Student: The target is a GAF domain-containing protein from Bacteroidales, possibly just one domain of it.

Target sequence: MESKSQKYNCMLKQAVALMEGENNLVSVLSNISALLHDSFPENFWWAGFYFVKNDELILGPFQGPVACTHIKIGRGVCGTAWKEKRTILVADVEQFPGHIACSTLSRSEIVVPVYVADKVWGVIDIDSTQRSAFDGKDQAGLESLAVVLSEKIKSIPNF

Starting nanobody, numbered sequentially along the chain: QVQLVESGGGLVQAGGSLRLSCAASGITFRFVSMAWYRQDPGKQRALVARIWLDGDTIYDDSVKGRFTISRDNAKNTVHLQMNSLKPEDTAVYYCNALDLKDIENYWGQGTQVTVSS

Folding the sequences together gives this model.
């Protein structure tokens, strides 16, 4: 079986292929959400995006159960990643101060900011029903996806 | 075969400066996003600064205004100019390259930075 790092490299190449030639960002993010979920079906129970808009994070494309539609800066794992402008990796969401429980089944979470220029454009948000589902290899792979996505966002006409 | 070699780390007193360098070989540098990460014992690596192909940069808030990331595509190097160093900047610093053409992620072996009070 492939190592986790090899699975991320494969997933990243598929993501680039799905982005190629597509200028509709909603379509890109919808496909990437599906790819994330399908690549790690046991641990990526909810996979999707939130965008920074008007001083809050707004729910974007995702795979998984219904989710919170608005998240304020500094609130929950997503709001913390945005405020602190860094990846937040949470082994047990019940021990995370200020966790927003949009679903009672979520047990661990990783949130990765997506930068465009010098600002956080949004976040990649992954939830698992298992505790400690994410480690440094997930952080590295998802941060690589965020870089690739940043390049794609910049390349879209009328971005 | 891609190699990233860091240099320029060491011991420095608080308020001092260091310049980290990362020499990359075996890679087409114009397609590479370069970054510096730091790692504290027992913790995950954390992004310090990144420079994109077009020269856009981001910095962790704790280093903004003190550190400057730059790249020299002709020499296949990336640098981190670290000014006004504080004891909390003590860490192992890693050079990172994400090849956006082949979608491959590479790491150097790290260089120790120690800032004494």
């Amino acid at each position: 079986m492939e190592s986790k790092s090899q699975k991320y490299n494969c997933m990243l190449k598929q993501a680039v292929a799905l982005m190629e030639g597509e200028n509709n960002l909603v379509s890109v993010l919808s496909n990437i959400s599906a790819l994330l979920h399908d690549s790690f079906p046991e641990n990526f129970w909810w996979a999707g995006f939130y965008f920074v808009k008007n001083d809050e994070l707004i729910l974007g494309p995702f795979q998984g159960p219904v989710a919170c539609t608005h998240i304020k800066i500094g609130r929950g794992v997503c709001g913390t990643a945005w405020k602190e402008k860094r990846t937040i990796l949470v082994a047990d969401v019940e021990q995370f101060p200020g966790h927003i429980a949009c679903s009672t089944l979520s047990r661990s979470e990783i949130v990765v900011p997506v930068y465009v220029a010098d600002k956080v454009w949004g976040v990649i948000d992954i939830d698992s029903t298992q505790r400690s589902a994410f480690d440094g290899k997930d952080q590295a792979g998802l941060e690589s996806l965020a870089v690739v996505l940043s390049e794609k966002i910049k390349s879209i006409p009328n971005f | 075969q891609v190699q990233l070699v860091e240099s320029g780390g060491g011991l420095v007193q608080a308020g001092g400066s260091l310049r980290l360098s990362c020499a990359a070989s075996g890679i087409t540098f114009r397609f590479v996003s370069m970054a510096w990460y730091r790692q504290d014992p027992g913790k995950q690596r954390a992004l310090v600064a990144r420079i994109w192909l077009d020269g856009d940069t981001i910095y962790d808030d704790s280093v903004k205004g003190r550190f400057t990331i730059s790249r020299d595509n002709a020499k296949n190097t990336v640098h981190l100019q670290m000014n006004s160093l504080k004891p909390e900047d003590t860490a192992v610093y890693y050079c990172n390259a994400l090849d956006l053409k082949d979608i491959e992620n590479y790491w150097g072996q790290g260089t120790q930075v120690t800032v004494s009070s």

Tutor: All the structures and binding effects we discuss come from computation rather than measurement.

Student: What does W52F/T57S do to the binder's affinity for the target?

Tutor: It raises the predicted affinity. Both positions are in CDR2. Trp52 lies against Val147, Ser150 and Glu151 on a target helix, while the smaller Phe52 keeps only Val147. The binder's Leu53 now meets Glu151, and its Leu100 meets Val147, so a smaller ring may let the loops settle closer. Ser57, like the threonine it replaces, only grazes a target loop. Neither mutation can take sole credit, and both enter the parent sequence.

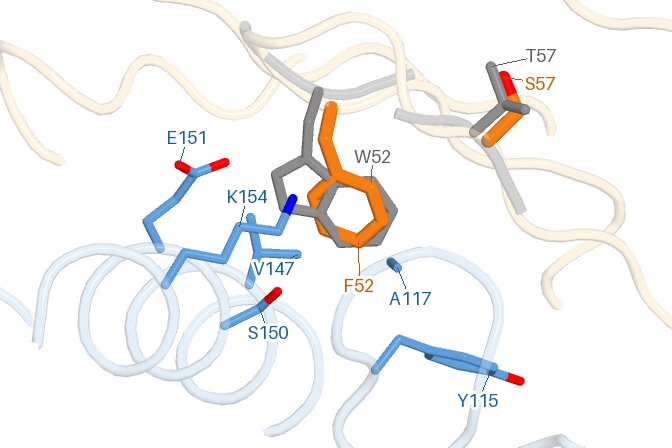
W52F/T57S near the target's Val147, Ser150 and Glu151, with old side chains gray, new ones orange and target residues blue. These views use one predicted model apiece and draw its polar contacts as dashes; the text goes by what most predictions agree on, which may be fewer bonds.

Student: I'm worried I58K might wreck binding. Should I be?

Tutor: Yes, binding is predicted to worsen sharply. Ile58 in CDR2 rests against Tyr115 on a target strand, and with lysine there is no reliable binding pose. A flexible, charged side chain is probably a poor substitute for a branched hydrocarbon against that ring.

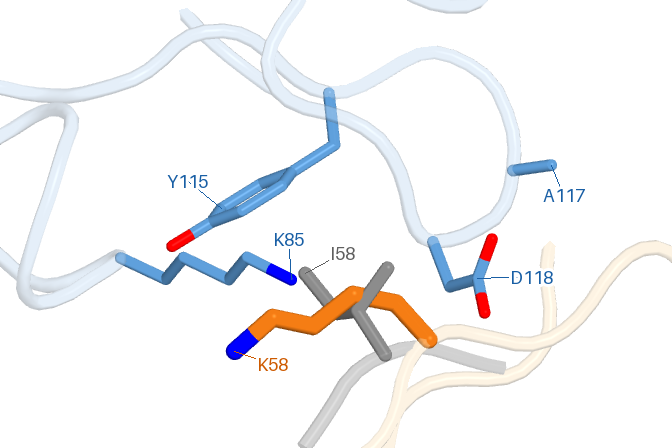
I58K with the target's Lys85, Tyr115, Ala117 and Asp118.

Student: How does D56W look for binding?

Tutor: Unremarkable, with predicted binding about the same. Asp56 in CDR2 touches the target's Ala117 and forms a salt bridge with its Lys154. Tryptophan gives up the bridge but lies against both Ala117 and Asp118, so added packing may offset the lost attraction. The parent sequence keeps Asp56.

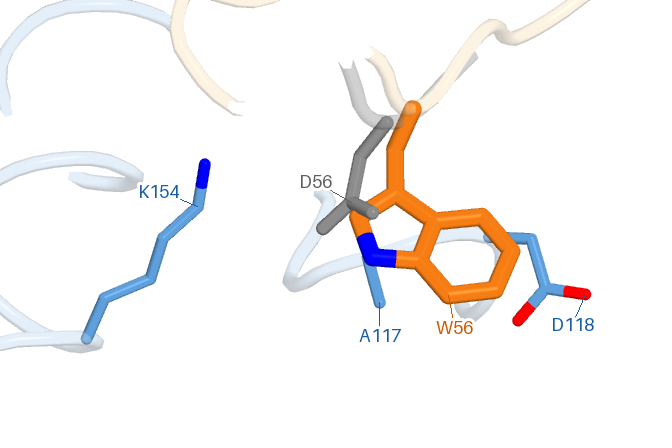
D56W beside the target's Ala117, Asp118 and Lys154.

Student: Compared with the parent sequence, does the I103L variant bind better?

Tutor: Yes, its modelled binding improves. Both residues at this CDR3 position sit against Leu12, Lys13 and Val16 on a helix near the target's N-terminus. With leucine, the target's Asn9 also forms hydrogen bonds with the binder: backbone bonds at Asp102 and Leu103, and another at Glu104. Phe52 picks up the target's Ser150, although Glu104 loses its salt bridge to Lys13 and Leu100 loses Val147. Leucine branches farther from the backbone than isoleucine, which may let the loop approach Asn9. It joins the parent sequence.

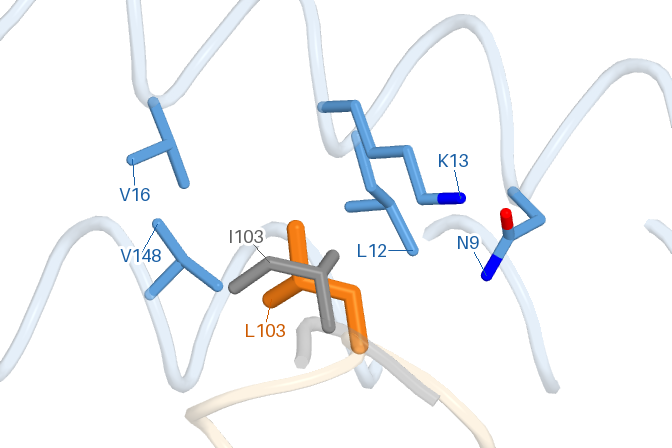
I103L among the target's Asn9, Leu12, Lys13 and Val16.

Student: What does R50V/L53I do to affinity?

Tutor: It lowers predicted affinity greatly, leaving no dependable pose. In the parent's CDR2, Arg50 lies against the target's Val147 and Leu53 only brushes Glu151. Arginine's long hydrocarbon stem can cover a nonpolar patch that valine may be too short to reach, but the two mutations cannot be separated here.

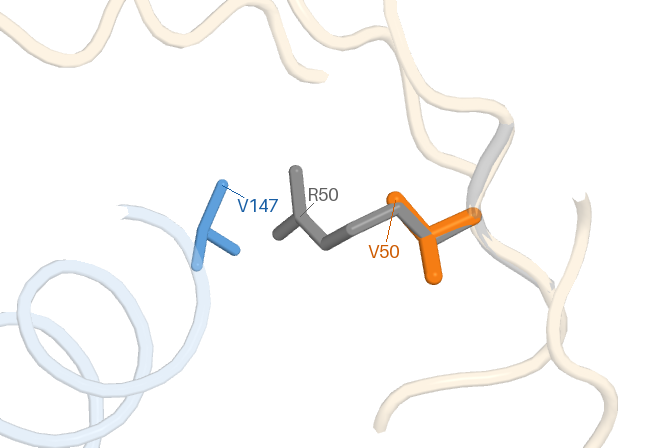
R50V laid onto the parent's pose, beside the target's Val147.

Student: Should I worry about L53Y?

Tutor: Yes, binding is expected to become much weaker. Tyrosine makes fuller contact with the target's Glu151 than leucine does, but the binder's Asp54 ends up near that same glutamate. Repulsion between the two negative charges may outweigh the extra packing.

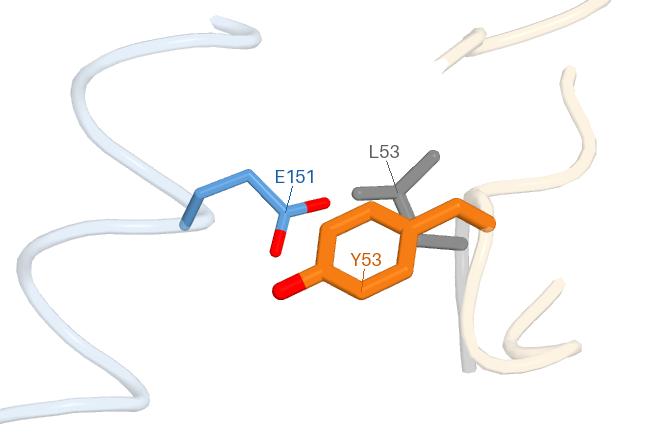
L53Y next to the target's Glu151.

Student: How does L103F look?

Tutor: Poor; predicted binding deteriorates badly. Phenylalanine keeps the target's Leu12, Lys13 and Val16 and reaches Val148, but its backbone bond to Asn9 is gone. Farther away, the binder's Lys64 gains a salt bridge to Asp118, while Asp56 leaves Ala117 and Leu100 leaves Glu151. The ring may be bulky enough to shift the whole binder.

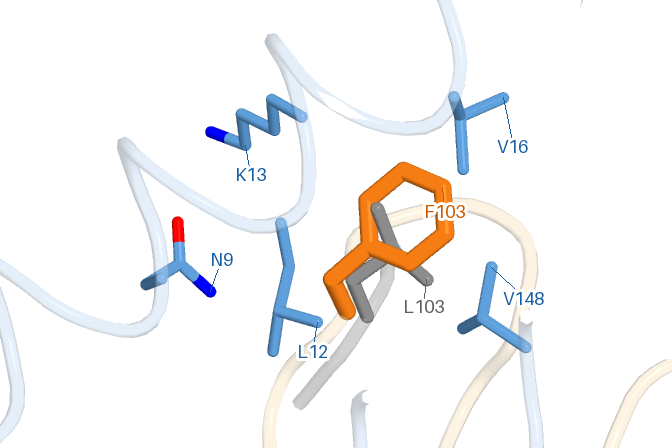
L103F with the target's Asn9, Leu12, Lys13, Val16 and Val148.

Student: Does L103Y improve on the parent sequence?

Tutor: No, computed binding declines steeply. Tyrosine retains the target's Lys13 and Val16 but loses Leu12, and the backbone bonds from binder positions 102 and 103 to Asn9 disappear. The framework's Gln44 also loses its hydrogen bond to the backbone of the target's Gly136. Again, an aromatic ring seems too large here.

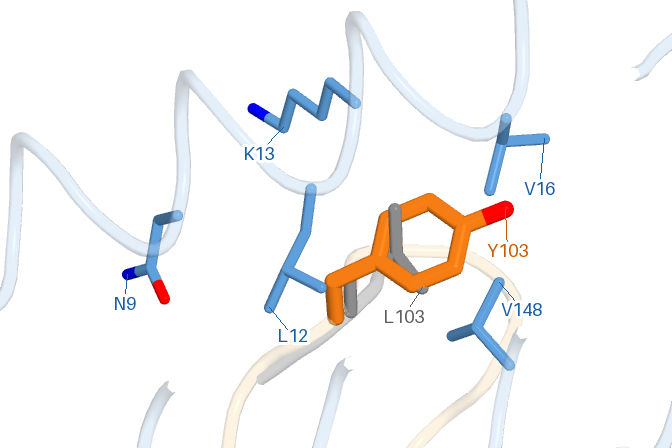
L103Y with the target's Asn9, Leu12, Lys13 and Val16.

Student: What happens to affinity with L103M/E104K?

Tutor: The prediction drops a long way, with no trustworthy pose. Both parent residues bond to the target's Asn9. Methionine is floppier than leucine, and lysine brings a positive charge near the target's Lys13, so either could unsettle this part of CDR3.

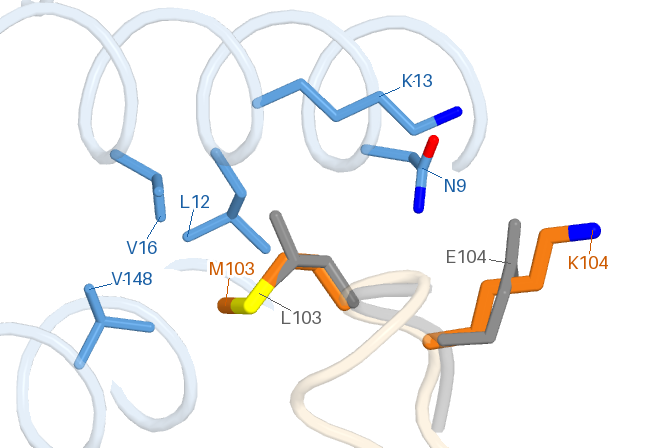
L103M/E104K laid onto the parent's pose, near the target's Asn9 and Lys13.

Student: Could D102R/N105D wreck binding?

Tutor: Yes, the model has it weakening severely, without a clear pose. In CDR3, Asp102 makes a backbone hydrogen bond to the target's Asn9, and Asn105 bonds to Ser144. The variant reverses one charge and adds another, which might reshape the loop or deter the target, but I cannot say which mutation matters more.

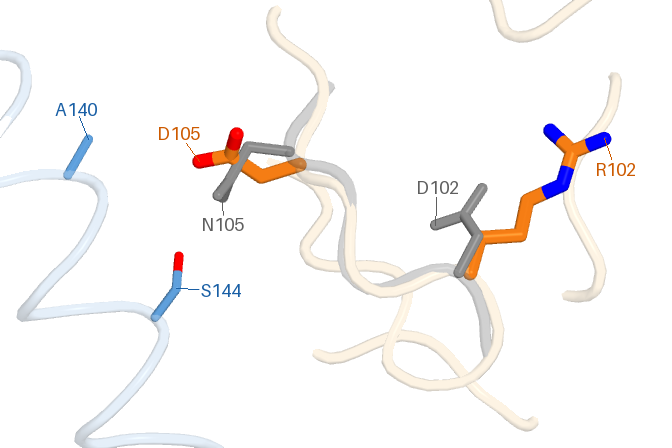
D102R/N105D laid onto the parent's pose, with the target's Ala140 and Ser144.

Student: What is the outlook for L100W?

Tutor: Poor, with far weaker predicted binding and no settled pose. Leu100 in CDR3 lies against the target's Glu151, close to Val147 and Val148. There may simply be no room for tryptophan's double ring against that helix.

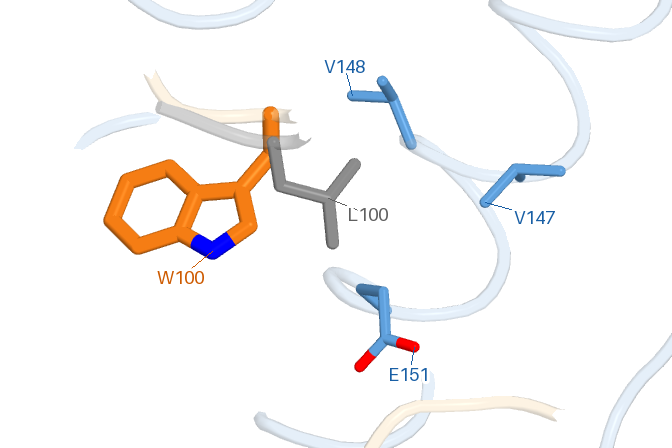
L100W laid onto the parent's pose, by the target's Val147, Val148 and Glu151.

Student: Does the N105S variant bind better than the parent sequence?

Tutor: No, the two are predicted to be on a par. The shorter serine loses Asn105's hydrogen bond to the target's Ser144 and finds no stable replacement. The binder's Gln44 also lets go of Gly136. Neither bond appears essential, though the parent sequence retains Asn105.

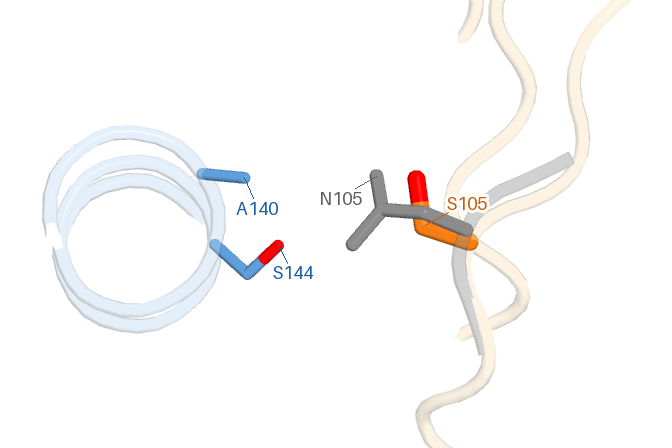
N105S near the target's Ala140 and Ser144.

Student: What does F52W do to affinity?

Tutor: It cuts predicted affinity substantially. Phe52 touches the target's Val147 and Ser150, and the restored tryptophan adds Tyr115 and Glu151, so lost contacts cannot explain the result. The larger ring may crowd the site. Because this mutation comes alone, it shows that phenylalanine is favored over tryptophan in the current parent.

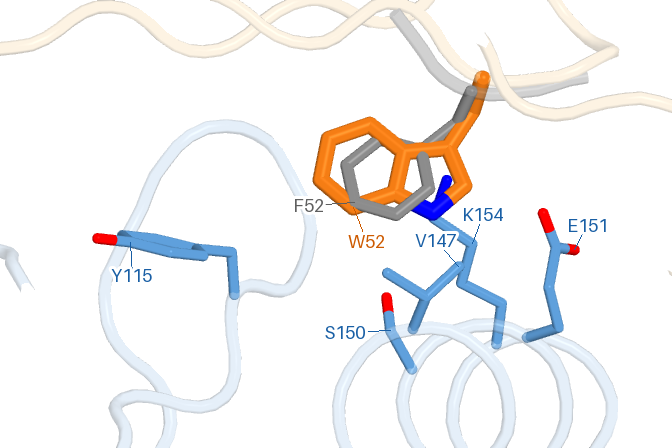
F52W with the target's Tyr115, Val147, Ser150 and Glu151.

Student: Is L103T a reason to worry?

Tutor: Yes, binding is expected to suffer heavily, and no convincing pose emerges. Threonine is shorter and more polar than leucine, so it probably covers the target's Leu12 and Val16 poorly. Like isoleucine, it also branches right next to the backbone.

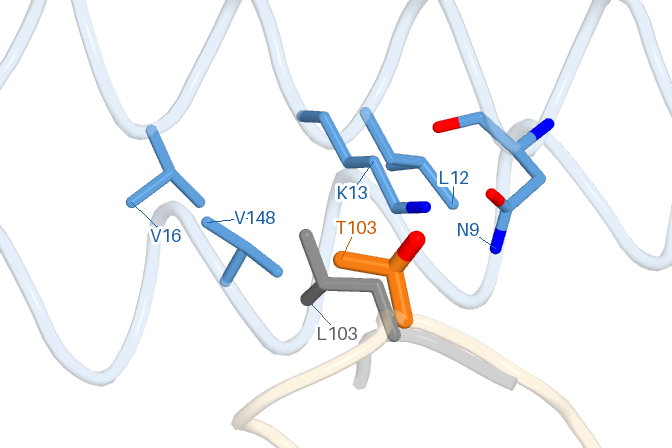
L103T laid onto the parent's pose, by the target's Asn9, Leu12, Lys13 and Val16.

Student: How does R50L/F52T look for binding?

Tutor: Poor; modelled binding falls far, and the pose is uncertain. The binder's Arg50 and Phe52 both cover the target's Val147, with Phe52 also on Ser150. Shortening both may leave that patch bare, although the loss cannot be assigned to either alone.

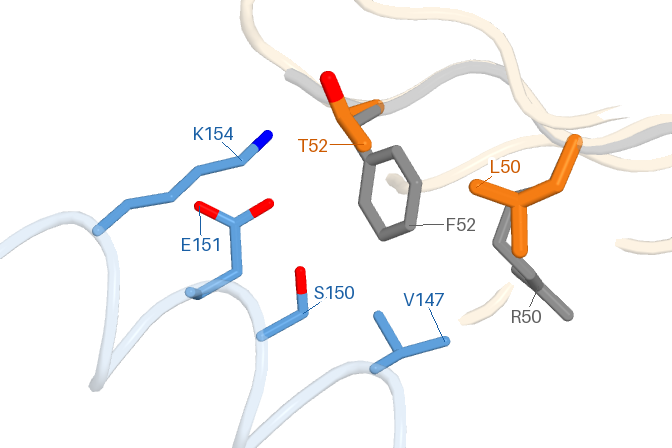
R50L/F52T laid onto the parent's pose, near the target's Val147 and Ser150.

Student: Does L53R improve binding over the parent sequence?

Tutor: Yes, the predicted binding is stronger. Leucine makes only slight contact with the target's Glu151, whereas arginine forms a salt bridge with it. The binder's Leu100 loses its packing there, but the trade appears worthwhile. Together with the tyrosine variant, this suggests that Glu151 is better met with opposite charge than with bulk. Arg53 goes into the parent sequence.

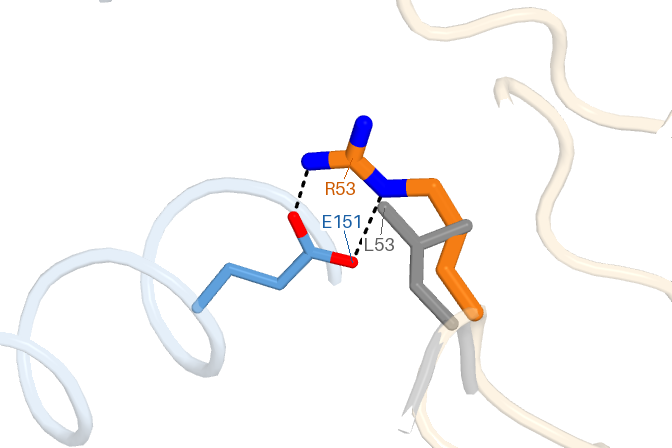
L53R beside the target's Glu151.

Student: What does L100V/L103S do to affinity?

Tutor: It lowers the computed affinity drastically, and no pose is credible. Leu100 by now only skims the target's Val147, Val148 and Glu151, while Leu103 sits against Leu12, Lys13 and Val16 and bonds to Asn9. Given the threonine result, small, polar Ser103 is the likelier cause, but Val100 may contribute.

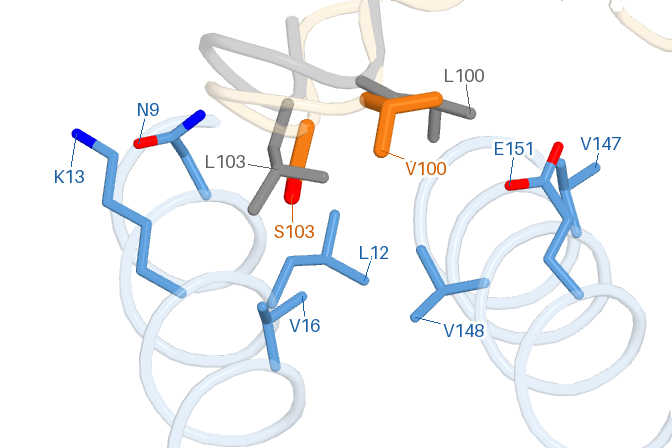
L100V/L103S laid onto the parent's pose, with the target's Leu12, Val16, Val147 and Glu151.

Student: I'm worried about D56R/L103I. Should I be?

Tutor: Yes, binding is predicted to be much worse. Arg56 still touches the target's Ala117, but replaces the salt bridge to Lys154 with a like-charge encounter, and the binder's Lys64 comes near the target's Lys85. Ile103 keeps the helix packing, yet the bonds to Asn9 vanish and Phe52 leaves Ser150, while Glu104 regains Lys13. That largely undoes what I103L brought. Charge repulsion and the altered CDR3 fit probably both count.

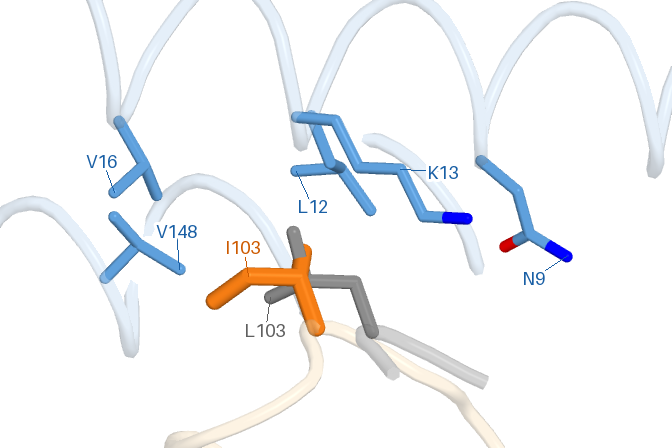
L103I among the target's Asn9, Leu12, Lys13 and Val16.

Student: Which design comes out best overall?

Tutor: The one carrying W52F/L53R/T57S/I103L, which is predicted to bind far better than the starting nanobody, with a confidently modelled interface.

Final sequence: QVQLVESGGGLVQAGGSLRLSCAASGITFRFVSMAWYRQDPGKQRALVARIFRDGDSIYDDSVKGRFTISRDNAKNTVHLQMNSLKPEDTAVYYCNALDLKDLENYWGQGTQVTVSS

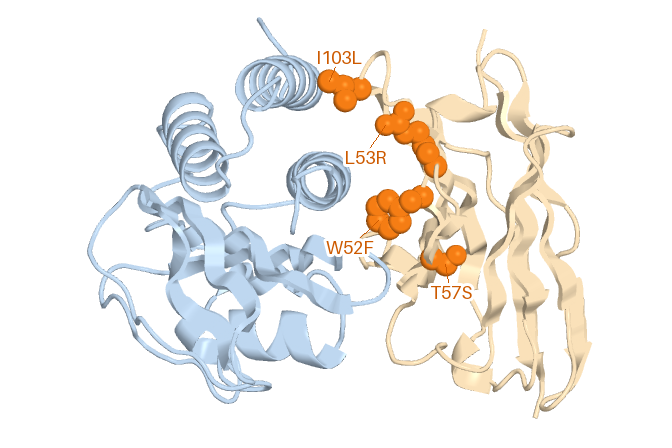
The final complex, with the target pale blue, the binder pale orange and side chains that differ from the start as orange spheres.

Student: So what does this target want from a binder?

Tutor: The predictions favor well-fitted nonpolar side chains with complementary charges around them. At binder position 103 they favor leucine, which packs against the target's Leu12, Lys13 and Val16 while CDR3 bonds to Asn9. The target's Val147 is covered by Arg50, Leu98 and Phe52, the last preferred over tryptophan, and its Tyr115 suits the hydrophobic Ile58.

For charge, they favor Arg53 opposite the target's Glu151. The final model also pairs Asp54 and Asp56 with the target's Lys154, and Asp61 with Lys85. The framework's Tyr37 and Arg45 bond to the target's Glu143 and Gln139, though no variant tests them.

Position 56 tolerates tryptophan and position 105 tolerates serine. The predictions argue against aromatic or small polar residues at 103, tryptophan at 100, tyrosine at 53, lysine at 58, and probably like charges facing each other. Touching more of the target is no guarantee of better predicted binding.